The chemical problem at this site is how to cover a greasy, largely helical surface while also satisfying the charged and polar side chains scattered through it. The target is a eukaryotic rRNA adenine N(6)-methyltransferase, possibly just one domain of it, and the binder is a nanobody, numbered sequentially along its chain rather than by an antibody scheme. All the structures and binding effects here are computed, not measured at the bench.

Target sequence: MVGDVLKTDLPFFDACVANLPYQISSPFVFKLLLHRPFFRCAILMFQREFALRLVAKPGDKLYCRLSINTQLLARVDHLMKVGKNNFRPPPKVESSVVRIEPKNPPPPINFQEWDGLVRITFVRKNKTLSAAFKSSAVQQLLEKNYRIHCSVHNTIIPEDFSIADKIQQILTSTGFSDTRARSMDIDDFIRLLHGFNAEGIHFS

Starting nanobody: QVQLQESGGGLVQAGGSLRLSCAASGSIYDTDVMGWYRQAPGKQREFVAISVSGASLYAGSVKGRFTISRDNAKNTVYLQMNSLEPEDTAVYYCNVFRDYRDYWGQGTQVTVSA

The predicted pose of the binder on its target:
């Protein structure tokens, strides 16, 4: 990293991270966002596709888990494109400058629960939520967590219990059974998460 | 879970150098965000340096004087501190950020005398 062209301090970060691949840029962003409240604003230069994913909205081609998780925690704005020939050494791809402003106070959402839900739905963001939750691995995870929840809360699980039926009932009652992650905004996912948590279903 | 242990702190005169080490109890991955933070008496813990694979970020007060490095094969992160000033006196903490969680060491004291 870091060009030292820009001054970095708390509560502001100015940094060029355009040479970092997606797999490294993502944990960097979430380190900054989940460390509350360490900065008011960060002005960061990323690879252009990463930057565009940070700001993507429901319905956009690049809308993804990075988009909604970042936007849950922060306001993000694409400020400018920067050509690769403006760097020494030049990066292999084009870059963009993004402003990231953490929400303060942060949303009253357990992030691990949130990301657990979002991850499941964005594996195939163009499939219906009912299809996404039919995965055997997803159902096994949710049943395991549900049984732990019930044990902790001294809730009796009926002998005819079906995690698949309970999931489908929640999807139907919240109205999201036939929706797709690509079209859902933050408020939609909050309502869905609360629907699951109200029934004792937990993602983390 | 990651357990972290800092070492290398101590007393040094202004203008001197120290190298801090932080040993992790398990593997360190390229996707881990490693960092150093410090806390002076009566102040909040503050950012010093962050290392991701291939990149480092520094607080303005230490840029040019401190260098963070990591050796994933040895599960260790380092902070080379040069041109130390009395204002650098603090407890220095190693940090790993993984899977949206922070893991902290117990800290090592650095004292810079005039």
């Amino acid at each position: 990293m870091v060009g030292d062209v820009l001054k970095t301090d708390l509560p502001f970060f100015d940094a060029c991270v355009a040479n970092l691949p997606y797999q490294i840029s993502s944990p960097f962003v979430f380190k900054l966002l989940l460390h509350r409240p360490f900065f008011r604003c960060a002005i960061l230069m990323f690879q252009r596709e990463f930057a565009l994913r940070l700001v993507a909205k429901p319905g956009d081609k690049l809308y993804c888990r990075l988009s909604i998780n970042t936007q849950l925690l922060a306001r993000v704005d694409h400020l400018m494109k920067v050509g690769k020939n403006n760097f020494r050494p030049p990066p292999k791809v084009e870059s963009s400058v993004v402003r990231i402003e953490p929400k303060n106070p942060p949303p009253p959402i357990n992030f691990q629960e949130w990301d657990g839900l979002v991850r499941i739905t964005f594996v195939r963001k163009n499939k219906t939520l009912s299809a996404a939750f039919k995965s055997s691995a997803v159902q096994q995870l949710l049943e395991k967590n549900y049984r732990i929840h019930c044990s902790v809360h001294n809730t009796i699980i009926p002998e005819d219990f079906s995690i698949a039926d309970k999931i489908q009932q929640i999807l139907t009652s919240t109205g999201f059974s036939d929706t797709r992650a690509r079209s859902m905004d933050i408020d939609d996912f909050i309502r869905l998460l609360h629907g699951f948590n109200a029934e004792g279903i937990h993602f983390s | 879970q990651v357990q972290l242990q800092e070492s290398g702190g101590g007393l040094v005169q202004a203008g001197g150098s120290l190298r801090l080490s932080c040993a992790a109890s398990g593997s360190i991955y390229d996707t881990d965000v490693m960092g150093w933070y410090r806390q002076a008496p009566g102040k909040q813990r503050e950012f010093v340096a962050i290392s991701v694979s291939g990149a480092s970020l520094y607080a303005g007060s230490v840029k040019g004087r401190f260098t963070i490095s990591r050796d994933n094969a040895k599960n260790t992160v380092y902070l080379q501190m040069n041109s130390l000033e009395p204002e650098d006196t603090a407890v220095y903490y190693c940090n790993v950020f993984r899977d949206y969680r922070d893991y902290w060491g117990q800290g090592t004291q650095v004292t810079v005398s005039a």

At the start, the binder's CDR2 lies against target L20, I24 and F28, while CDR3 covers target F30, L34 and F111. Between them is target K31, held by hydrogen bonds from binder Y37 and N95 and a salt bridge from binder D102. Each design mutates the running best, initially this starting sequence.

## Design 1: CDR2 and CDR3

Y58A+F97S is likely to be very detrimental to binding, relative to the starting nanobody. Binder Y58 has no steady target contact, but F97 rests against target F30, K31 and L34, and the variant finds no reliable binding pose. Replacing that ring with a small hydroxyl group probably leaves the nonpolar patch uncovered, although Y58A may contribute.

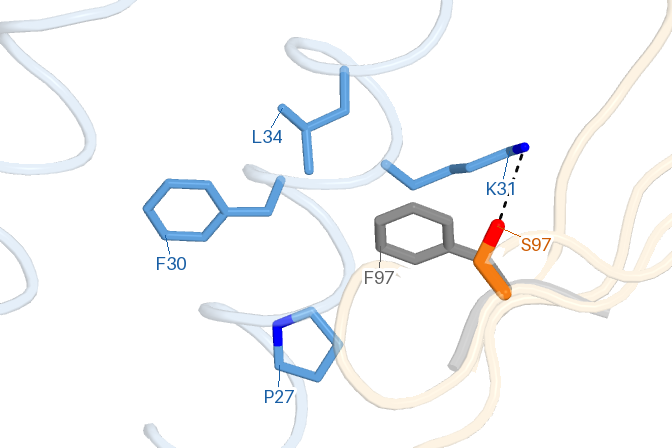
F97S beside target P27, F30, K31 and L34, with the old side chain gray, the new one orange and target residues blue. In every panel, a dashed line is a polar contact in that particular model; only those that persist from model to model count as bonds in the text.

## Design 2: CDR1 and CDR2

The binder bearing T31Q+I50E is predicted to engage the target far less tightly than the running best. Binder T31 only grazes target Q23, I24 and P27, and I50 grazes target F28 and K31, yet the variant cannot be placed with confidence. Such light contacts explain little, though burying a glutamate beside a phenylalanine could be costly.

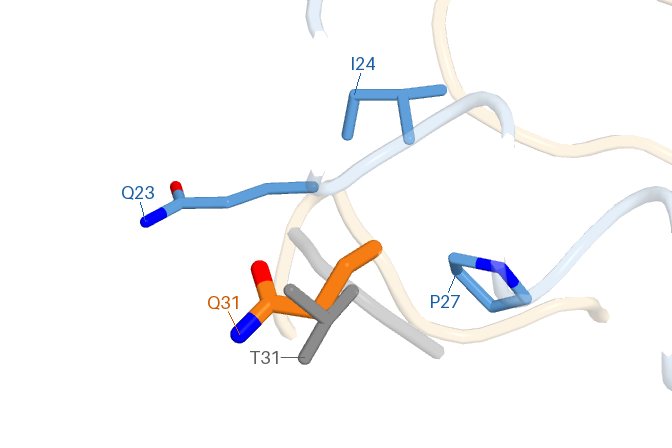
T31Q with target Q23, I24 and P27.

## Design 3: CDR1 and CDR3

V33F+F97W is a probable impairment, and a large one. Binder V33 sits against target P27 and K31, and F97 meets the same lysine. Both replacements are hydrophobic but bigger, and no convincing complex emerges, so I suspect crowding from one or both.

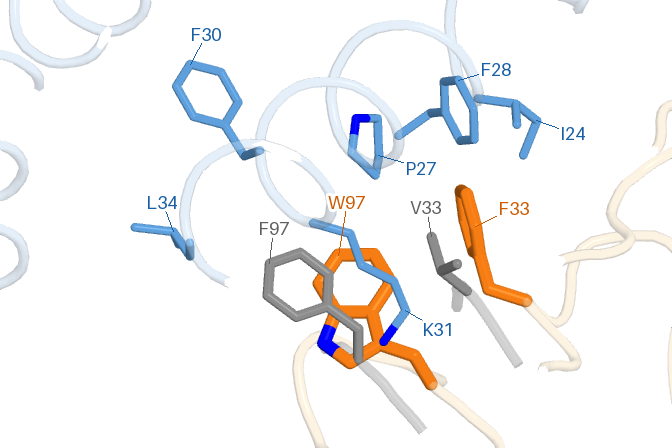
V33F and F97W with target P27, F30, K31 and L34.

## Design 4: CDR1 and CDR3

For D30I+N95D, the computed verdict is stabilizing for binding. At binder position 95, a hydrogen bond to target K31 becomes a salt bridge: aspartate keeps nearly the shape of asparagine and adds a complementary charge. Binder residue 30 only brushes target I24 before and after, though isoleucine suits that neighbor better chemically. The salt bridge is the likelier explanation, but the effects are not separated. Both mutations carry forward into the new running best.

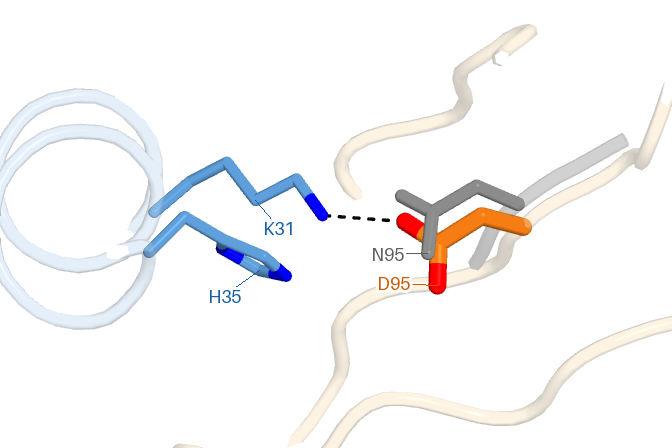
N95D with target K31 and H35.

## Design 5: CDR1 and CDR2

T31L+V52W is likely to harm binding severely compared with the running best. Binder T31 now lies against target Q23, and V52 nestles against target I24 and F28. The variant has no dependable pose. Tryptophan may be too large for the space valine fills, and leucine also removes a hydroxyl beside a polar neighbor.

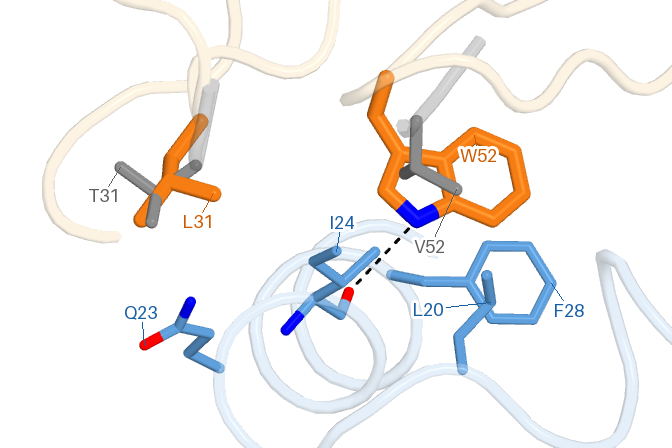
T31L and V52W with target L20, Q23, I24 and F28.

## Design 6: CDR3

With Y100K+D102N, the binder is expected to hold the target much less tightly. Binder Y100 covers target F30, L34, F111 and D115, while D102 forms a salt bridge with target K31 and a hydrogen bond with H35. The pair puts a charge on a mostly nonpolar patch and neutralizes a partner of the lysine. Either could explain why the pose becomes uncertain.

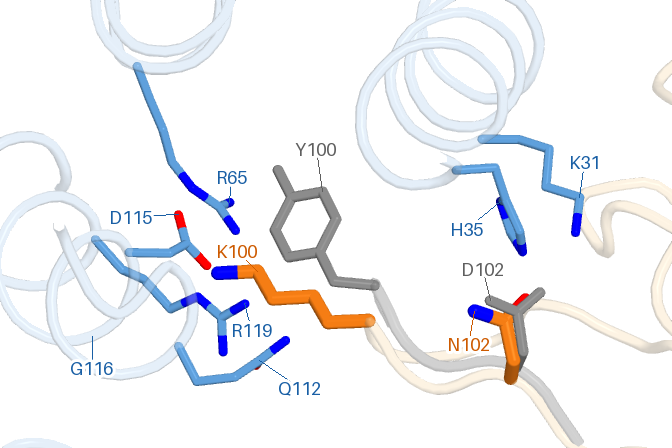
Y100K and D102N, laid onto the earlier design's pose, with target K31, H35, Q112 and D115.

## Design 7: CDR1 and CDR3

I30A+D102G probably impairs binding. Alanine at binder position 30 skims target I24, as isoleucine does. Glycine at 102, however, gives up the salt bridge to target K31 and the hydrogen bond to H35, which it now scarcely reaches. Binder D95 picks up a hydrogen bond to H35 and binder Y37 meets target P37, but these apparently do not make up for the loss.

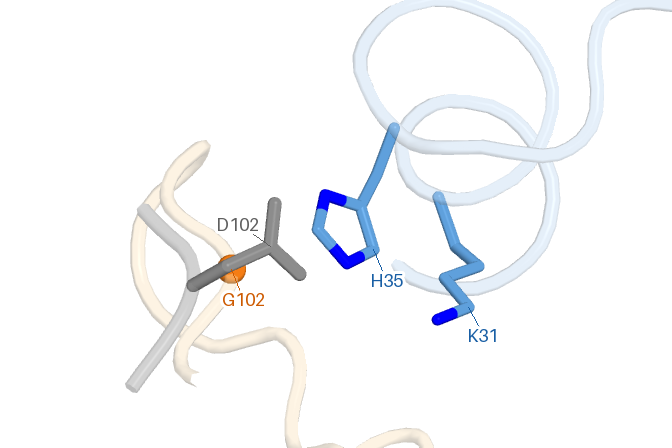
D102G with target K31 and H35.

## Design 8: CDR1 and CDR3

The prediction for I30F+F97V is strongly destabilizing. Binder I30 is marginal to the interface, whereas F97 spans target F30, K31, L34 and H35 in the running best. The variant yields no trustworthy pose. Valine is nonpolar but probably too short to cover that surface, though the new ring in CDR1 could also interfere.

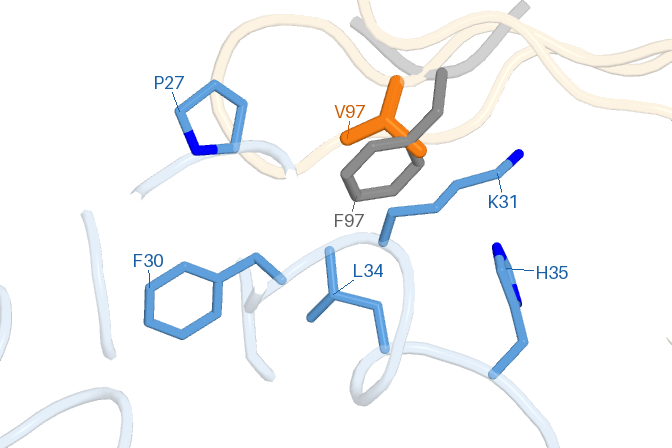
F97V with target P27, F30, K31, L34 and H35.

## Design 9: CDR1 and CDR3

I30S+F97W is likely to be much worse for binding than the running best. Binder I30 has only its glancing contact with target I24 to lose, while F97 has its whole seat around target F30 and L34. Again no pose is well defined. Tryptophan at 97 has now fared badly with different partners, which suggests, without proving, that the larger ring does not fit.

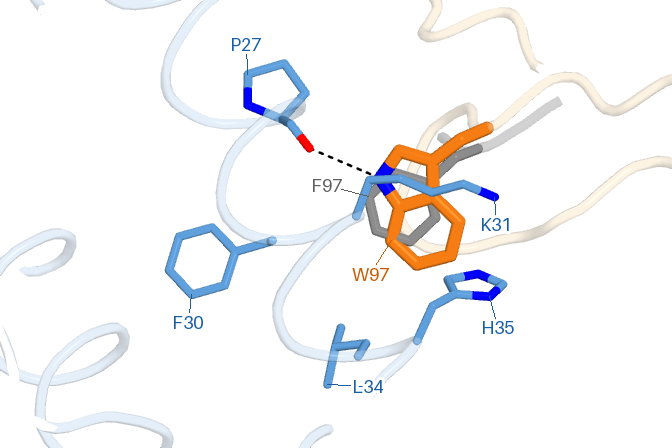
F97W with target P27, F30, K31, L34 and H35.

## Design 10: CDR2

The binder carrying S53F+L57V is modelled as engaging the target less tightly. Binder S53 just reaches target L20 and I24, and phenylalanine there settles against I24. Valine at 57 packs against target F13 and F28, where leucine only brushes A15, F28 and L32. The packing looks closer, so the contacts do not explain the decline.

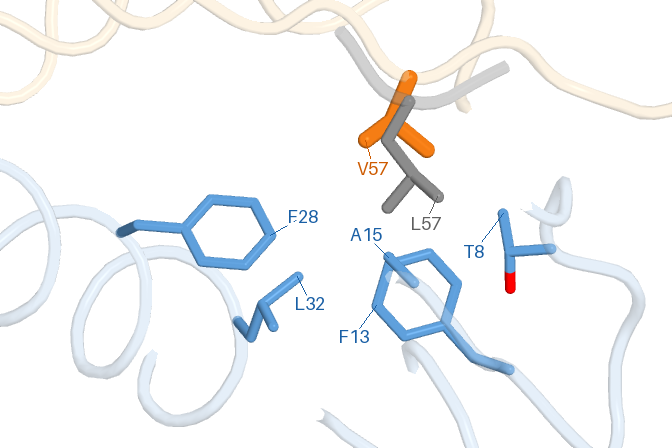
L57V with target F13, A15, F28 and L32.

## Design 11: CDR1 and CDR2

V33K+S53Y is a probable major setback for binding. Binder V33 lies on target P27 and K31, and S53 is at the fringe of target L20 and I24. No credible pose remains. A lysine introduced beside the target's own lysine should be repelled, and the tyrosine may add unwelcome bulk.

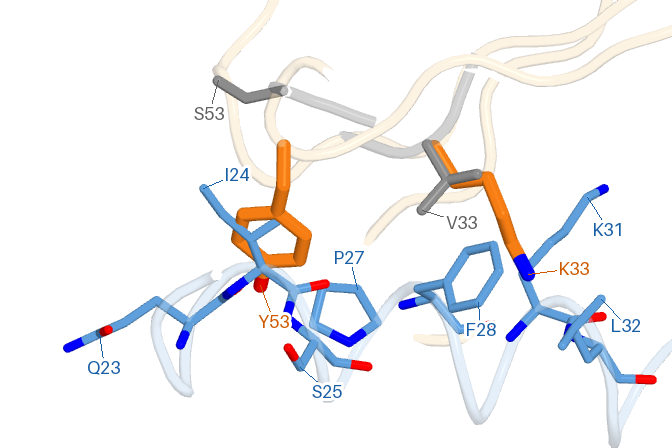
V33K and S53Y, laid onto the earlier design's pose, with target I24, P27, F28 and K31.

## Design 12: CDR3

D99T+Y100V comes out in the calculation as heavily destabilizing for binding. Binder D99 hardly meets target Q112, while Y100 reaches across target F30, L34, F111 and D115. The variant cannot be positioned reliably. Valine may lack the reach for this patch, and adjacent residues branched at the beta carbon might also reshape the loop.

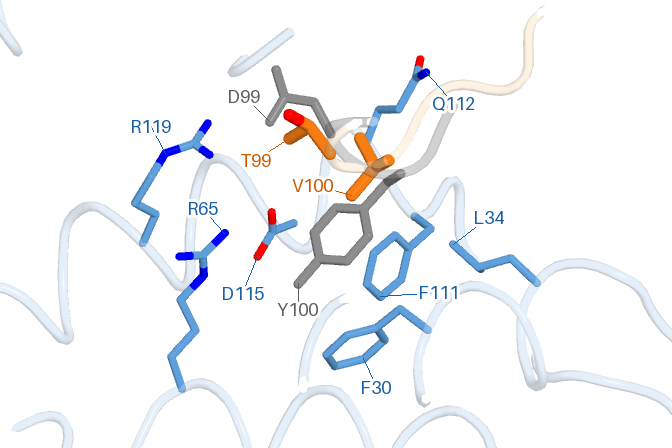
D99T and Y100V with target F30, L34, F111, Q112 and D115.

## Design 13: CDR2

V52F+A55L is likely to weaken binding greatly. Binder V52 fits against target I24 and F28, and A55 lightly touches target C16, V17 and L20. Enlarging both leaves no settled pose. As with V52W, I read this as too little room under CDR2, although neither replacement at 52 is tested alone.

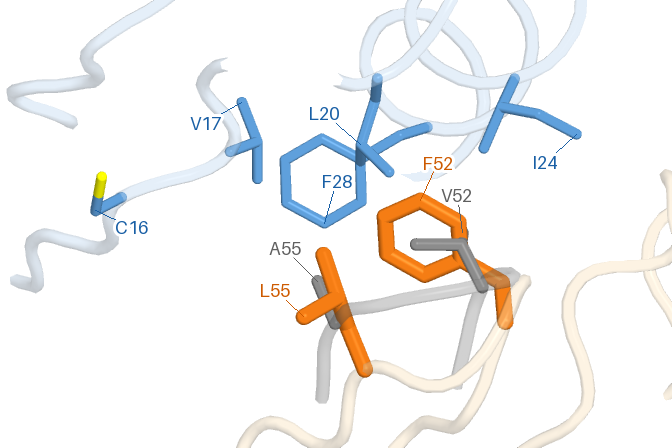
V52F and A55L with target V17, L20, I24 and F28.

## Design 14: CDR2 and CDR3

The binder bearing I50L+Y100L is predicted to engage the target more tightly than the running best. Leucine at 50 keeps isoleucine's contact with target K31 but leaves F28. Leucine at 100 keeps target F30, L34 and F111 but leaves D115, so it may be long enough for the nonpolar patch while avoiding the acid. Elsewhere, binder Q44 gains a hydrogen bond to target R36, and binder F97 reaches target P27. Neither mutation can take sole credit, and both carry forward into the new running best.

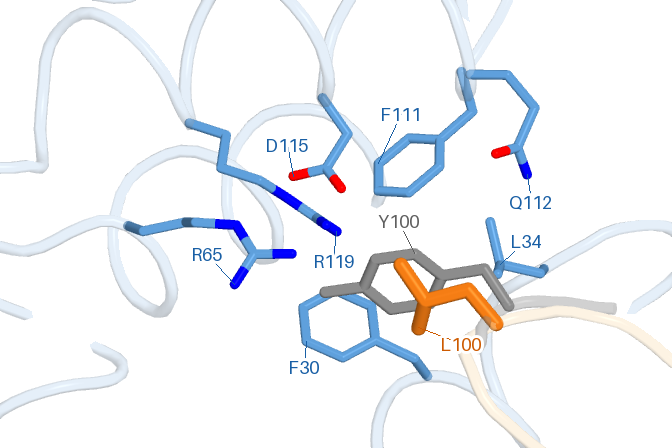
Y100L with target F30, L34, F111 and D115.

## Design 15: CDR2 and CDR3

L57N+D102Q probably damages binding badly. In the running best, binder L57 lies against target F13 and F28, and D102 pairs with target K31. With neutral amides at both positions, the model offers no firm pose. Asparagine is a poor match for aromatic rings, and glutamine cannot form the salt bridge, so both plausibly contribute.

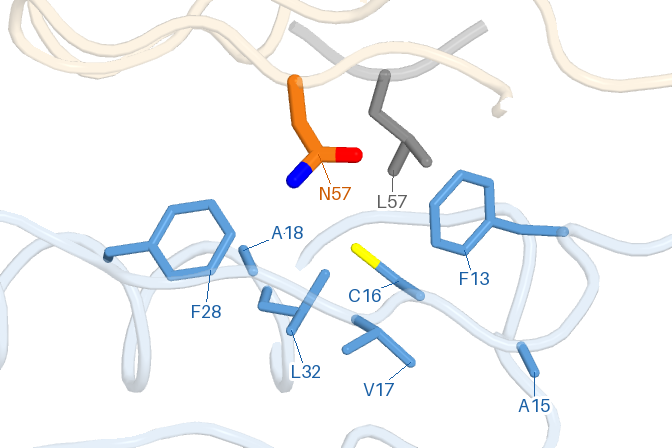
L57N with target F13, A15, F28 and L32.

## Design 16: CDR2

For S53G+L57F, the predicted effect on binding is destabilizing. Glycine at binder position 53 grazes target L20 and I24 much as serine does. Phenylalanine at 57 keeps target F13 and F28 and adds A15 and V17, but the hydrogen bond from binder Q44 to target R36 disappears. The ring may shift the binder, or glycine may loosen the loop.

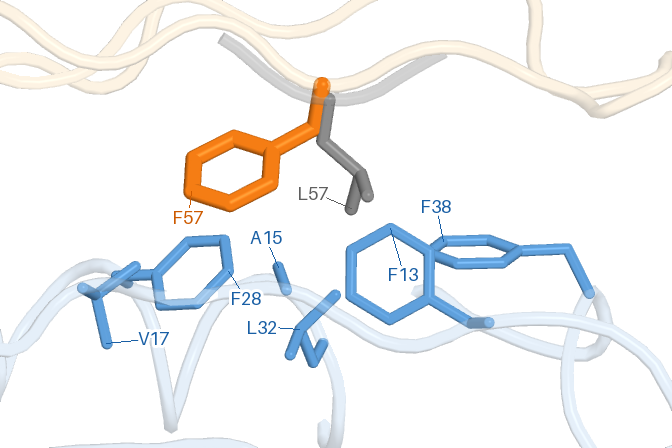
L57F with target F13, A15, V17 and F28.

## Design 17: CDR2 and CDR3

S53R+L100F is likely to be detrimental to binding, relative to the running best. Arginine at binder position 53 remains at the edge of target L20 and I24. Phenylalanine at 100 keeps leucine's contacts, reaches target D115 and makes a backbone hydrogen bond to target Q112. Meanwhile, the framework loses its hold on target R36 through Q44 and on target F38 through F47. A local gain seems to come at a distant cost, though the arginine may share responsibility.

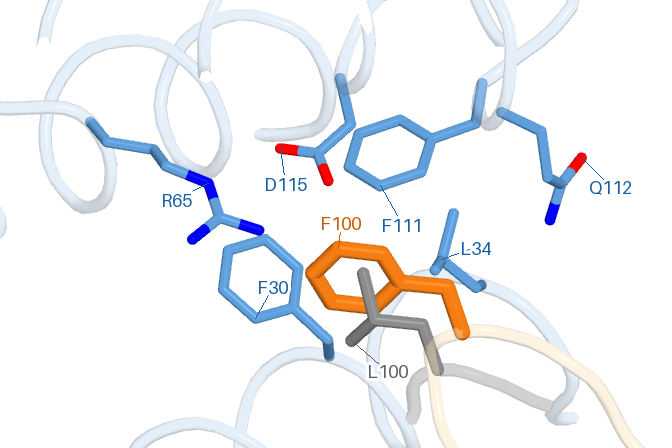
L100F with target F30, L34, F111, Q112 and D115.

## What the target wants

The best overall is design 14, which carries D30I+I50L+N95D+Y100L. It is predicted to bind far better than the start, with moderate confidence in the modelled interface.

Final nanobody: QVQLQESGGGLVQAGGSLRLSCAASGSIYITDVMGWYRQAPGKQREFVALSVSGASLYAGSVKGRFTISRDNAKNTVYLQMNSLEPEDTAVYYCDVFRDLRDYWGQGTQVTVSA

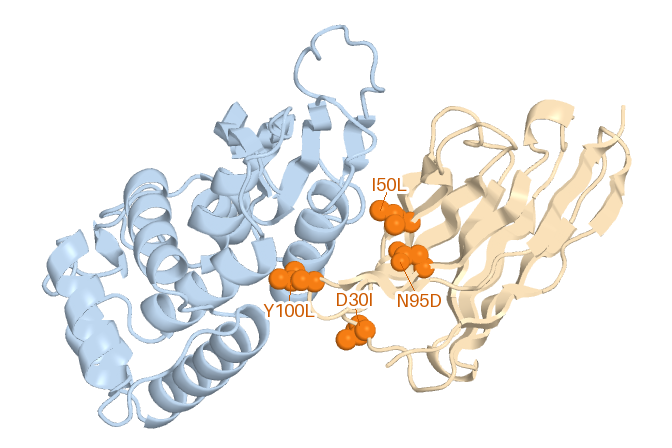
The final complex, with the target pale blue, the binder pale orange and side chains that differ from the start as orange spheres.

The predictions favor a binder organized around target K31, with aspartates at binder 95 and 102 pairing with its charge, Y37 hydrogen bonding to it, and V33, L50 and F97 enclosing it. Around that center, they favor nonpolar side chains of matched size: phenylalanine at 97 and leucine at 100 over target F30 and L34, valine at 52 against target I24 and F28, and leucine at 57 against target F13 and F28. At the edges, binder I30 and T31 meet target I24 and Q23, while framework Q44 and F47 hold target R36 and F38.

They disfavor removing the acid at binder 102, replacing F97, enlarging 33, 52 or 53, and putting charged or polar groups on the nonpolar patches. Because the mutations come in pairs, these preferences for individual positions remain inferences. Extra local contact is not enough in these models, and a larger side chain deserves particular caution when the framework loses its grip elsewhere.